Our target was the OmpA-like domain of the flagellar protein MotY from Vibrio parahaemolyticus: YSFEDIAFTILHYERQGDQLTKASKKRLAQIADYVRHNQDIDLVLVATYTDSTDGKSESQSLSERRAESLRTYFESLGLPEDRIQVQGYGKRRPIADNGTPIGKDKNRRVVISLGRTQ

We began with this antibody Fv: VH: QVQLVQSGAEVKKPGASVKVSCKASGYTGTRNITHWVRQAPGQGLEWMGRISFKYNRPKYAPRLQDRVTMTRDTSTSTVYMELSSLRSEDTAVYYCARYYYSSGSSSDALDYWGQGTTVTVSS VL: DVVMTQSPLSLPVTLGQPASISCKSSQSYVEYFEFYNLNWFQQRPGQSPRRLIYKAYNVDSGVPDRFSGSGSGTDFTLKISRVEAEDVGVYYCMQSILFRLTFGQGTRLEIK

A model of the two together, with the target as the first chain:
């Protein structure tokens, strides 16, 4: 993978629970492998989102739990805490229509961005 | 009731060093990153660097990296910034400020500031 | 690497009138679009800086609702809808993405 191929990735969650889809779990493993083999990666940005199923407070808590799980994951790869920034956004910033099942699938996501030293 | 309390004012001669302390109270968990920012008289804010309390890992502004050292003391919840080879241009108010993050969030950049420490380098 | 440029550097304003301060970054953060870690600080005379706005849009607790933030990409704005005497001071934008902090030059707000 080139840096340009992996530096910005959108992953999706299953409709229920905290599990990424099977395709997204595979993609996360590829990001992790890239980070392990590329020492110039010094920043990981993680933004997590829900669909509109739950209320504002419950959605916020779910997205924060998802974000923290990913912070822990990237720390286990050897990145220090000040190289990992995470944020749960709850149901804010939808990218598709929450009125449809397909739109909800798209909104249940995490956006991962990598930064590197020059 | 988070507070950052800094050490008192210092008067130094050119070529000396100064060490400023920043003691945290009200919350002392490991999820703190202390930033140091200085302000020369009549001037803007200049970032000097930061230190991760959990990892004891500093990062310095490139312009200052040869002269600045940051350390921490877990037993007192205190961070130190030391600036060596002082010049008159280093006369400034030196601030510590907190970057704090909670589970699943990192939105608290510089939400609390110390009261500032005046360092005067007299020619 | 990142330079934050504020304008104007001096802002004399009549009481009760709006004020607007621009902050431009030298680099776009489009690839980091979910992290507009652009903050605004107020420094009253003789005091430490105080955060007003974080993540470009979010007003801190205890900050009057006449303050608002906007912008995206490289262009950000702090607005005061009606300036009051207590608003006198210097205003700074700051970006914190990539864990390096960069301040704008400051904008001195004065009542004329």
């Amino acid at each position: 993978y080139s840096f340009e191929d992996i530096a910005f990735t959108i992953l999706h969650y299953e409709r229920q629970g905290d599990q990424l889809t099977k395709a997204s779990k595979k993609r996360l493993a590829q990001i992790a492998d890239y980070v392990r083999h590329n020492q110039d990666i010094d920043l990981v940005l993680v933004a997590t989102y829900t669909d509109s199923t739950d209320g504002k407070s419950e959605s916020q808590s779910l997205s924060e739990r998802r974000a923290e799980s990913l912070r822990t994951y990237f720390e286990s790869l050897g990145l220090p805490e000040d190289r990992i920034q995470v944020q749960g956004y709850g149901k804010r910033r939808p990218i598709a229509d929450n009125g449809t099942p397909i739109g909800k699938d798209k909104n249940r996501r995490v956006v991962i961005s990598l930064g590197r030293t020059q | 009731q988070v507070q950052l309390v800094q050490s008192g004012a210092e008067v130094k001669k050119p070529g000396a060093s100064v060490k400023v302390s920043c003691k945290a109270s009200g919350y002392t968990g490991t999820r703190n990153i202390t930033h140091w920012v200085r302000q020369a008289p009549g001037q803007g804010l200049e970032w000097m660097g930061r230190i991760s309390f959990k990892y004891n890992r500093p990062k310095y502004a490139p312009r200052l990296q040869d002269r600045v050292t940051m350390t921490r003391d877990t037993s007192t919840s205190t961070v130190y910034m030391e600036l060596s080879s002082l010049r008159s241009e280093d006369t400034a108010v030196y601030y510590c400020a907190r970057y704090y993050y909670s589970s699943g969030s990192s939105s608290d950049a510089l939400d609390y500031w110390g009261q500032g420490t005046t360092v005067t380098v007299s020619s | 690497d990142v330079v934050m440029t504020q304008s104007p550097l001096s802002l004399p304003v009549t009481l009760g009138q709006p004020a607007s301060i621009s902050c431009k970054s030298s680099q776009s953060y489009v690839e980091y679009f979910e992290f507009y870690n652009l903050n605004w600080f107020q420094q009253r005379p003789g005091q430490s800086p105080r955060r007003l706005i974080y993540k470009a849009y979010n007003v801190d607790s205890g900050v009057p609702d006449r303050f608002s933030g906007s912008g995206s990409g490289t262009d950000f704005t702090l607005k005061i809808s009606r300036v009051e005497a207590e608003d006198v001071g210097v205003y700074y934008c700051m970006q914190s993405i990539l864990f390096r902090l960069t301040f704008g030059q400051g904008t001195r707000l004065e009542i004329k």

The site spanned the target strands carrying Leu43, Leu45, Gln85 and Gln87, with acidic Glu68, Glu81 and Asp82 facing the heavy chain and Tyr89 and Arg93 facing the light chain. I'll always mark antibody residues as heavy or light, so the rest are the target's, and numbering is sequential along each chain. Every structure and binding effect I describe was computed, not measured.

The first variant combined heavy G104L with light Y32T/K55I. The backbone of heavy Gly104 had hydrogen-bonded to Glu68 and Gly88, light Tyr32 had rested on Leu45, and light Lys55 had hydrogen-bonded to Gln87. Predicted affinity increased greatly, making this the best design so far. The antibody shifted, light Ile55 settled against Gln87 and Tyr89, and heavy Arg31 and heavy Lys54 gained salt bridges to Glu75. Neither heavy Leu104 nor light Thr32 held a lasting contact, so the benefit may have come from the new fit as a whole.

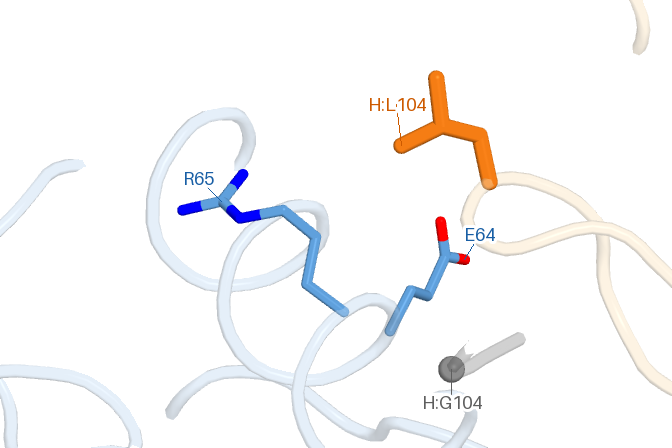
Heavy G104L near Glu64 and Arg65, with the old binder overlaid on the new pose, the old residue gray, the new one orange and target residues blue. The close-ups each come from a single predicted structure, whose polar contacts are dashed; the text follows the consensus of the predictions, so the two can differ.

Onto that design went heavy S107Y and light V30Y/Y36E. Heavy Ser107 had grazed Gln87, light Val30 had touched Arg93, and light Tyr36 had lain against Tyr89. Predicted binding was essentially unchanged, and the variant was set aside. Heavy Tyr107 hydrogen-bonded to Gln60 and Glu64, and light Glu36 paired with Arg93, but lost packing on Tyr89 may have offset these gains.

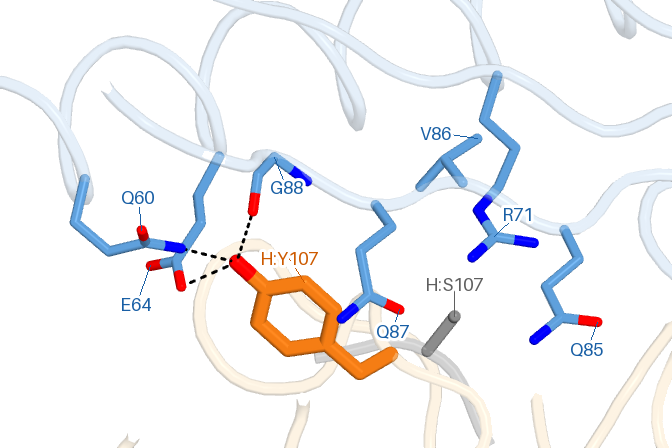
Heavy S107Y with Gln60, Glu64, Gln87 and Gly88.

Next came heavy S102P with light F35I/Y36D. Heavy Ser102 had brushed Glu68, light Phe35 had covered Leu45, Val46 and Gln85 through Gln87, and light Tyr36 had contacted Tyr89. Computed binding went down sharply. Light Asp36 still met Tyr89, but light Ile35 reached only Leu45. A smaller, branched side chain probably could not span two strands as the ring had, though the other edits may have contributed.

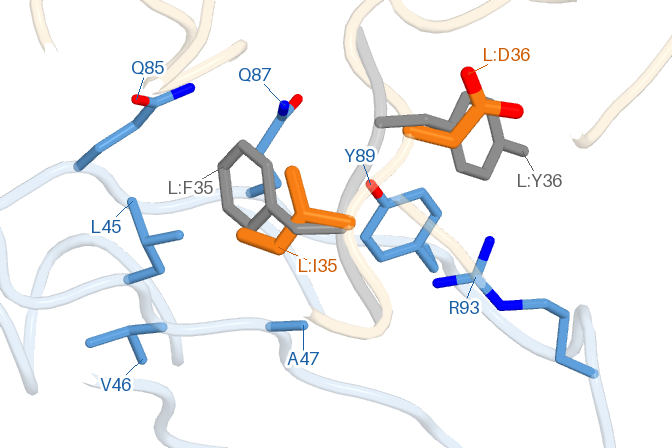
Light F35I/Y36D with Leu45, Val46, Gln87 and Tyr89.

Heavy D108S, alone, replaced an aspartate that only skimmed Gln85. It was predicted to be strongly deleterious. Heavy Ser108 had no stable partner, and contacts elsewhere were lost, including the backbone hydrogen bond from light Ser96 to Gln85. The aspartate's own contact cannot explain so much; perhaps it supported the loop's shape.

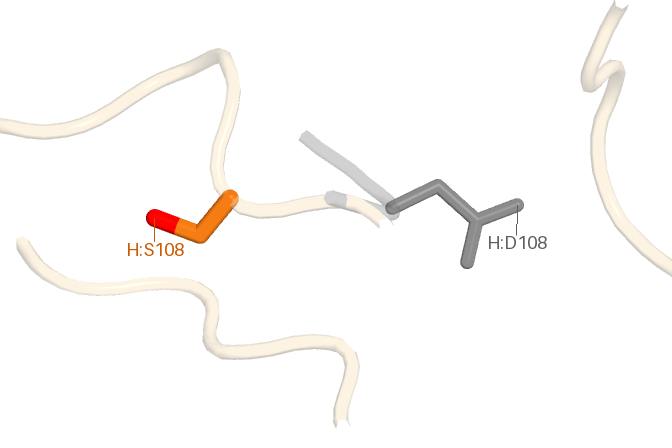
Heavy D108S, with the old binder overlaid on the new pose and no target residue near enough to draw.

Heavy R31Q changed an arginine that formed salt bridges with Glu75 and Glu81. The edit was predicted to be neutral and was not kept. Heavy Gln31 still leaned on Glu81, and heavy Ile33 picked up contacts with Glu81 and Asp82. Salt bridges must repay the cost of shedding water, so these may have added little overall.

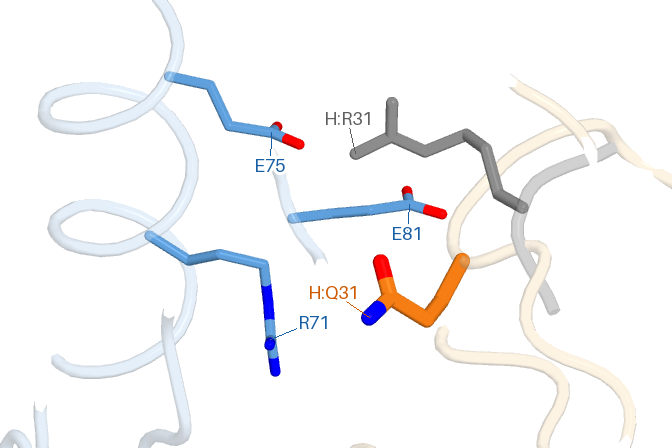
Heavy R31Q with Arg71, Glu75 and Glu81.

Another variant joined heavy S107Y to light E34N/I55K. Heavy Ser107 had grazed Gln87, light Glu34 had bonded to Tyr49, Arg93 and Arg109, and light Ile55 had sat against Gln87 and Tyr89. It was predicted to bind far worse. No reliable pose emerged, so contacts offer no explanation, although losing the nonpolar light Ile55 is one possibility.

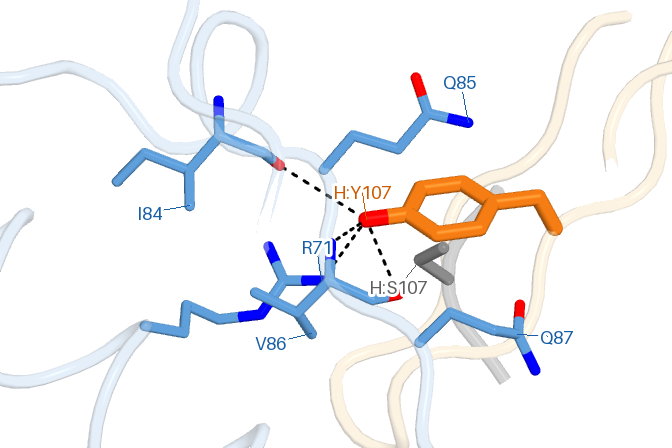
Heavy S107Y with Arg71, Gln85 and Gln87.

Heavy S107Y was also combined with light V30Y/E34N, changing the same serine and glutamate along with the valine beside Arg93. Predicted binding improved, and all three edits were carried forward. Light Tyr30 lay against Arg93, light Asn34 kept the Tyr49 hydrogen bond and a Val111 contact without the salt bridges, and heavy Tyr107 had no persistent contact. A neutral amide evidently sufficed beside Tyr49, and an aromatic ring may suit arginine's flat end. Still, each edit had appeared earlier in a variant that brought no gain, so none earns sole credit.

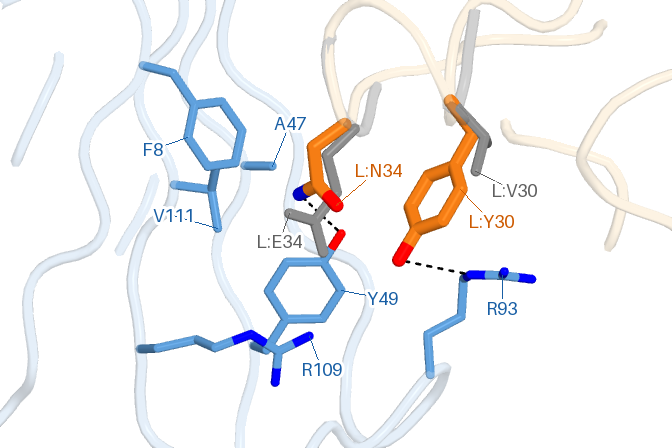
Light V30Y/E34N with Tyr49, Arg93, Arg109 and Val111.

From there came heavy Y101R with light Y36E/Y57D. These tyrosines had rested on Arg71, Tyr89 and Arg92, respectively. Computed binding stayed about level, and the best design so far stood. Heavy Arg101 formed salt bridges with Glu68, Glu75 and Glu81, light Glu36 with Arg93, and light Asp57 with Lys56 and Arg92. Lost aromatic packing and repulsion between heavy Arg101 and Arg71 may have cancelled the attraction.

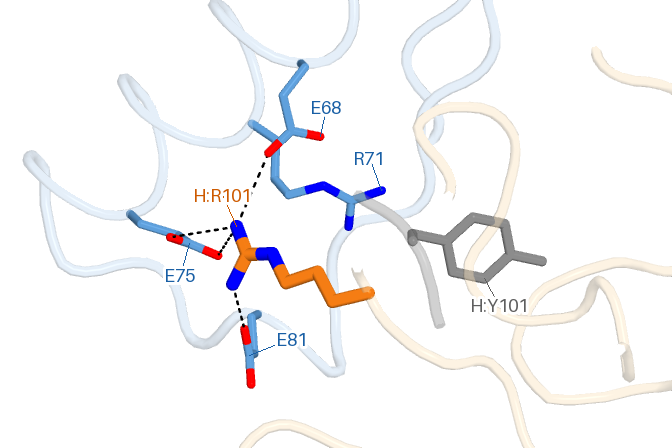
Heavy Y101R with Glu68, Arg71, Glu75 and Glu81, the old binder overlaid on the new pose.

Heavy R31Y and light F35I/Y57W replaced the arginine paired with Glu75 and Glu81, the phenylalanine across the strands, and the tyrosine on Arg92. Predicted affinity decreased steeply. Heavy Tyr31 and light Trp57 still met those partners, but light Ile35 again touched only Leu45. That recurrence pointed toward the missing ring without isolating it.

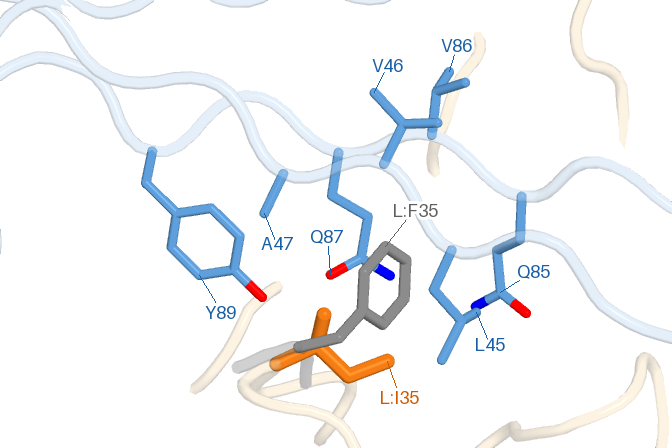
Light F35I with Leu45, Val46, Gln85, Val86 and Gln87.

Then came heavy S102Y with light Y30T/L98V. Heavy Ser102 had brushed Glu68, light Tyr30 had contacted Arg93, and light Leu98 had nestled against Leu43 and Leu45, its backbone bonded to Gln85. Predicted binding was reduced. The pose moved, placing heavy Tyr102 on Arg71 and Glu81, light Thr30 on Phe8, and light Val98 on Arg116 and Thr117. Leaving the hydrophobic leucine patch was plausibly part of the cost.

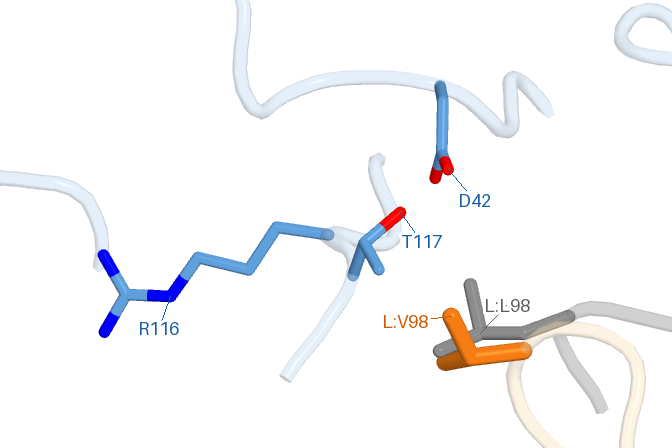
Light L98V with Asp42, Arg116 and Thr117, the old binder overlaid on the new pose.

Heavy S102K accompanied light S96Q/F99W. Besides the serine near Glu68, this changed light Ser96, whose backbone bonded to Gln85, and light Phe99, which touched Leu43, Asp82, Ile84 and Gln85. The variant was predicted to bind about equally well and was not adopted. Heavy Lys102 found no regular partner, light Gln96 only skimmed Gln85, and light Trp99 lay on Asp42 and Thr117. New packing may have made up for the old.

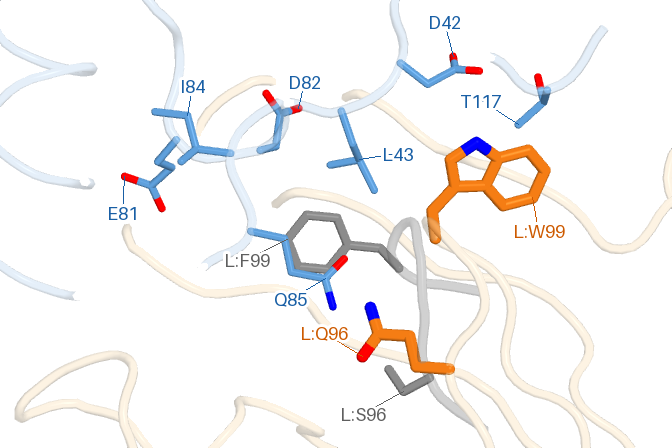
Light S96Q/F99W with Asp42, Leu43, Gln85 and Thr117.

Heavy N32T altered an asparagine with no consistent target contact. Computed binding went down. Heavy Thr32 made none either, and light Ser96 lost its bond to Gln85. Direct contacts do not account for this result, which suggests an effect on loop conformation.

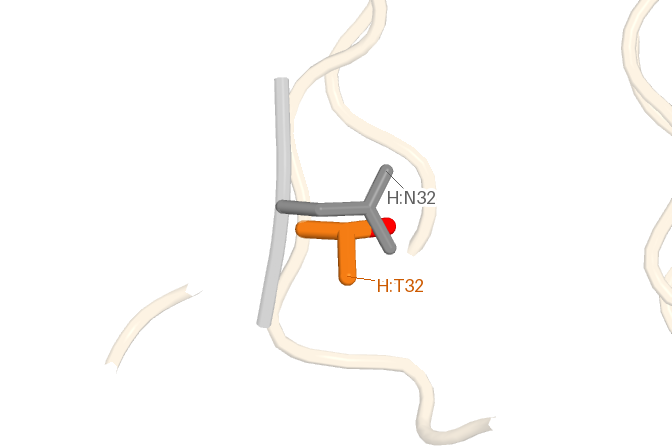
Heavy N32T, with no target residue near enough to draw.

Light I97T changed an isoleucine that sat against Leu45. This was predicted to be deleterious. Light Thr97 left Leu45 and made only glancing contact with Gln85, probably because a smaller, polar side chain was a poorer match for the leucine.

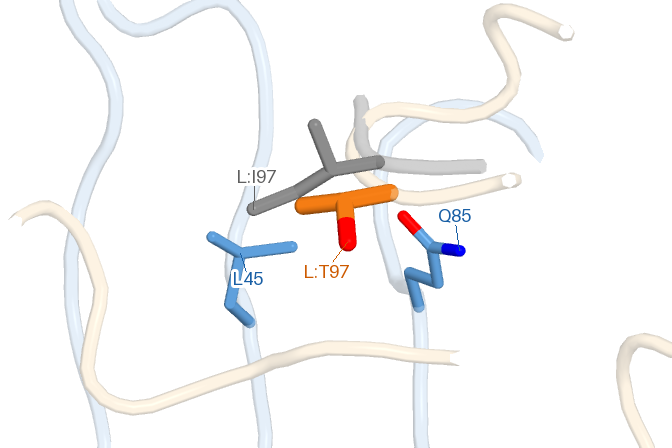
Light I97T with Leu45 and Gln85.

Light N34Y/F35W/Y36M rewrote three neighbours: the asparagine on Tyr49 and Val111, the phenylalanine across the strands, and the tyrosine on Tyr89. Predicted binding was greatly reduced. In a shifted pose, light Tyr34 lost steady contact, light Trp35 moved to Tyr49, Tyr89, Arg92 and Arg93, and light Met36 met Ala47, Gln87 and Tyr89. The bulkier rings may not have fitted the loop's original seat.

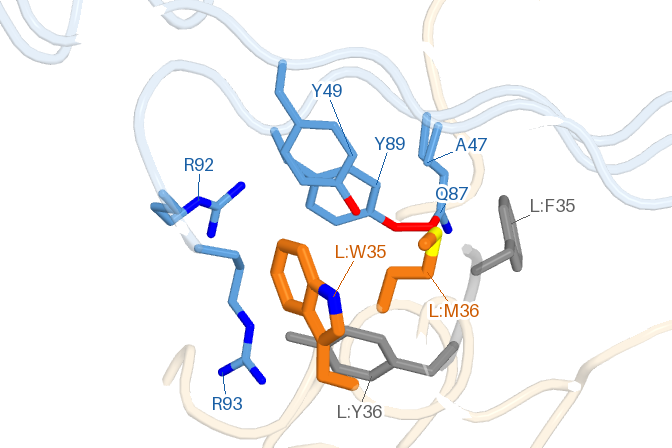
Light F35W/Y36M with Tyr49, Gln87, Tyr89 and Arg93, the old binder overlaid on the new pose.

Heavy S52K came with light Y57W/L98H. Heavy Ser52 had hydrogen-bonded to Asp82, light Tyr57 had rested on Arg92, and light Leu98 on Leu43 and Leu45. Predicted affinity decreased drastically. The complex could not be placed with confidence, so crowding near Asp82 or a polar histidine on the leucine patch remain guesses.

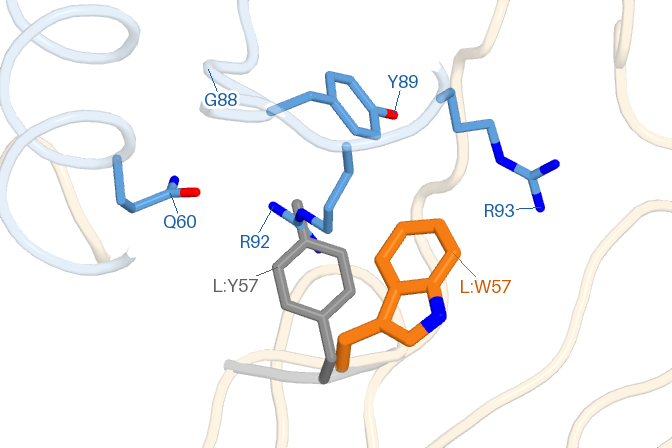
Light Y57W with Tyr89, Arg92 and Arg93.

Light Y57D, alone, replaced the tyrosine that rested on Arg92 and hydrogen-bonded to the Tyr89 backbone. Computed binding went up slightly, and the edit was kept. Light Asp57 formed a salt bridge with Arg92, which probably just outweighed the lost contacts. So small a gain could easily have been masked in the earlier combination.

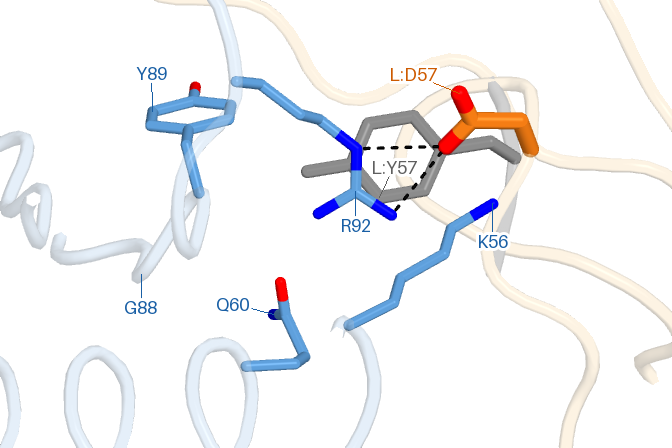
Light Y57D with Lys56, Tyr89 and Arg92.

That gave the best design overall, carrying heavy G104L/S107Y and light V30Y/Y32T/E34N/K55I/Y57D, and predicted to bind far better than the start: VH: QVQLVQSGAEVKKPGASVKVSCKASGYTGTRNITHWVRQAPGQGLEWMGRISFKYNRPKYAPRLQDRVTMTRDTSTSTVYMELSSLRSEDTAVYYCARYYYSSLSSYDALDYWGQGTTVTVSS VL: DVVMTQSPLSLPVTLGQPASISCKSSQSYYETFNFYNLNWFQQRPGQSPRRLIYIADNVDSGVPDRFSGSGSGTDFTLKISRVEAEDVGVYYCMQSILFRLTFGQGTRLEIK

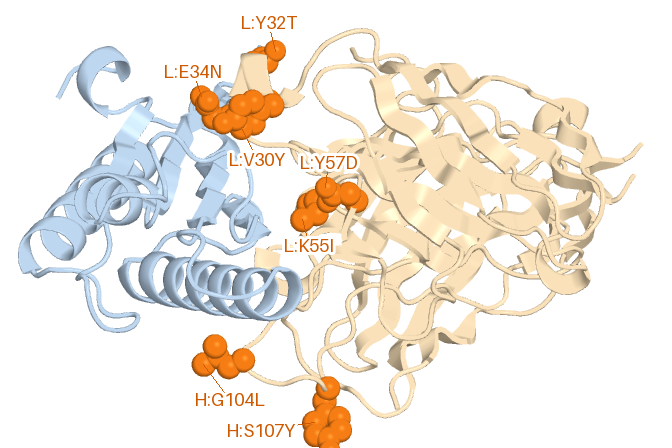
The final complex, with the target pale blue, the binder pale orange and side chains that differ from the start as orange spheres.

So what did this target want? The predictions favored nonpolar cover over its strands: light Phe35 spanning Leu45, Val46 and Gln85 through Gln87, with light Ile97, light Leu98 and an aromatic residue at light 99 around the leucine patch. Toward Tyr89, Arg92 and Arg93, they favored a design with packing from light Tyr30, light Tyr36 and light Ile55, neutral light Asn34 nearby and, by a small margin, acidic light Asp57. The heavy chain met the acidic patch with basic residues and heavy Tyr55, though glutamine served about as well at heavy 31, and extra salt bridges were no guarantee of improvement.

The predictions argued against threonine at light 97 and, with less certain attribution, against replacing light Phe35 or light Leu98 or restoring lysine at light 55. They also favored keeping heavy Asn32 and heavy Asp108, which mattered despite having little or no contact with the target.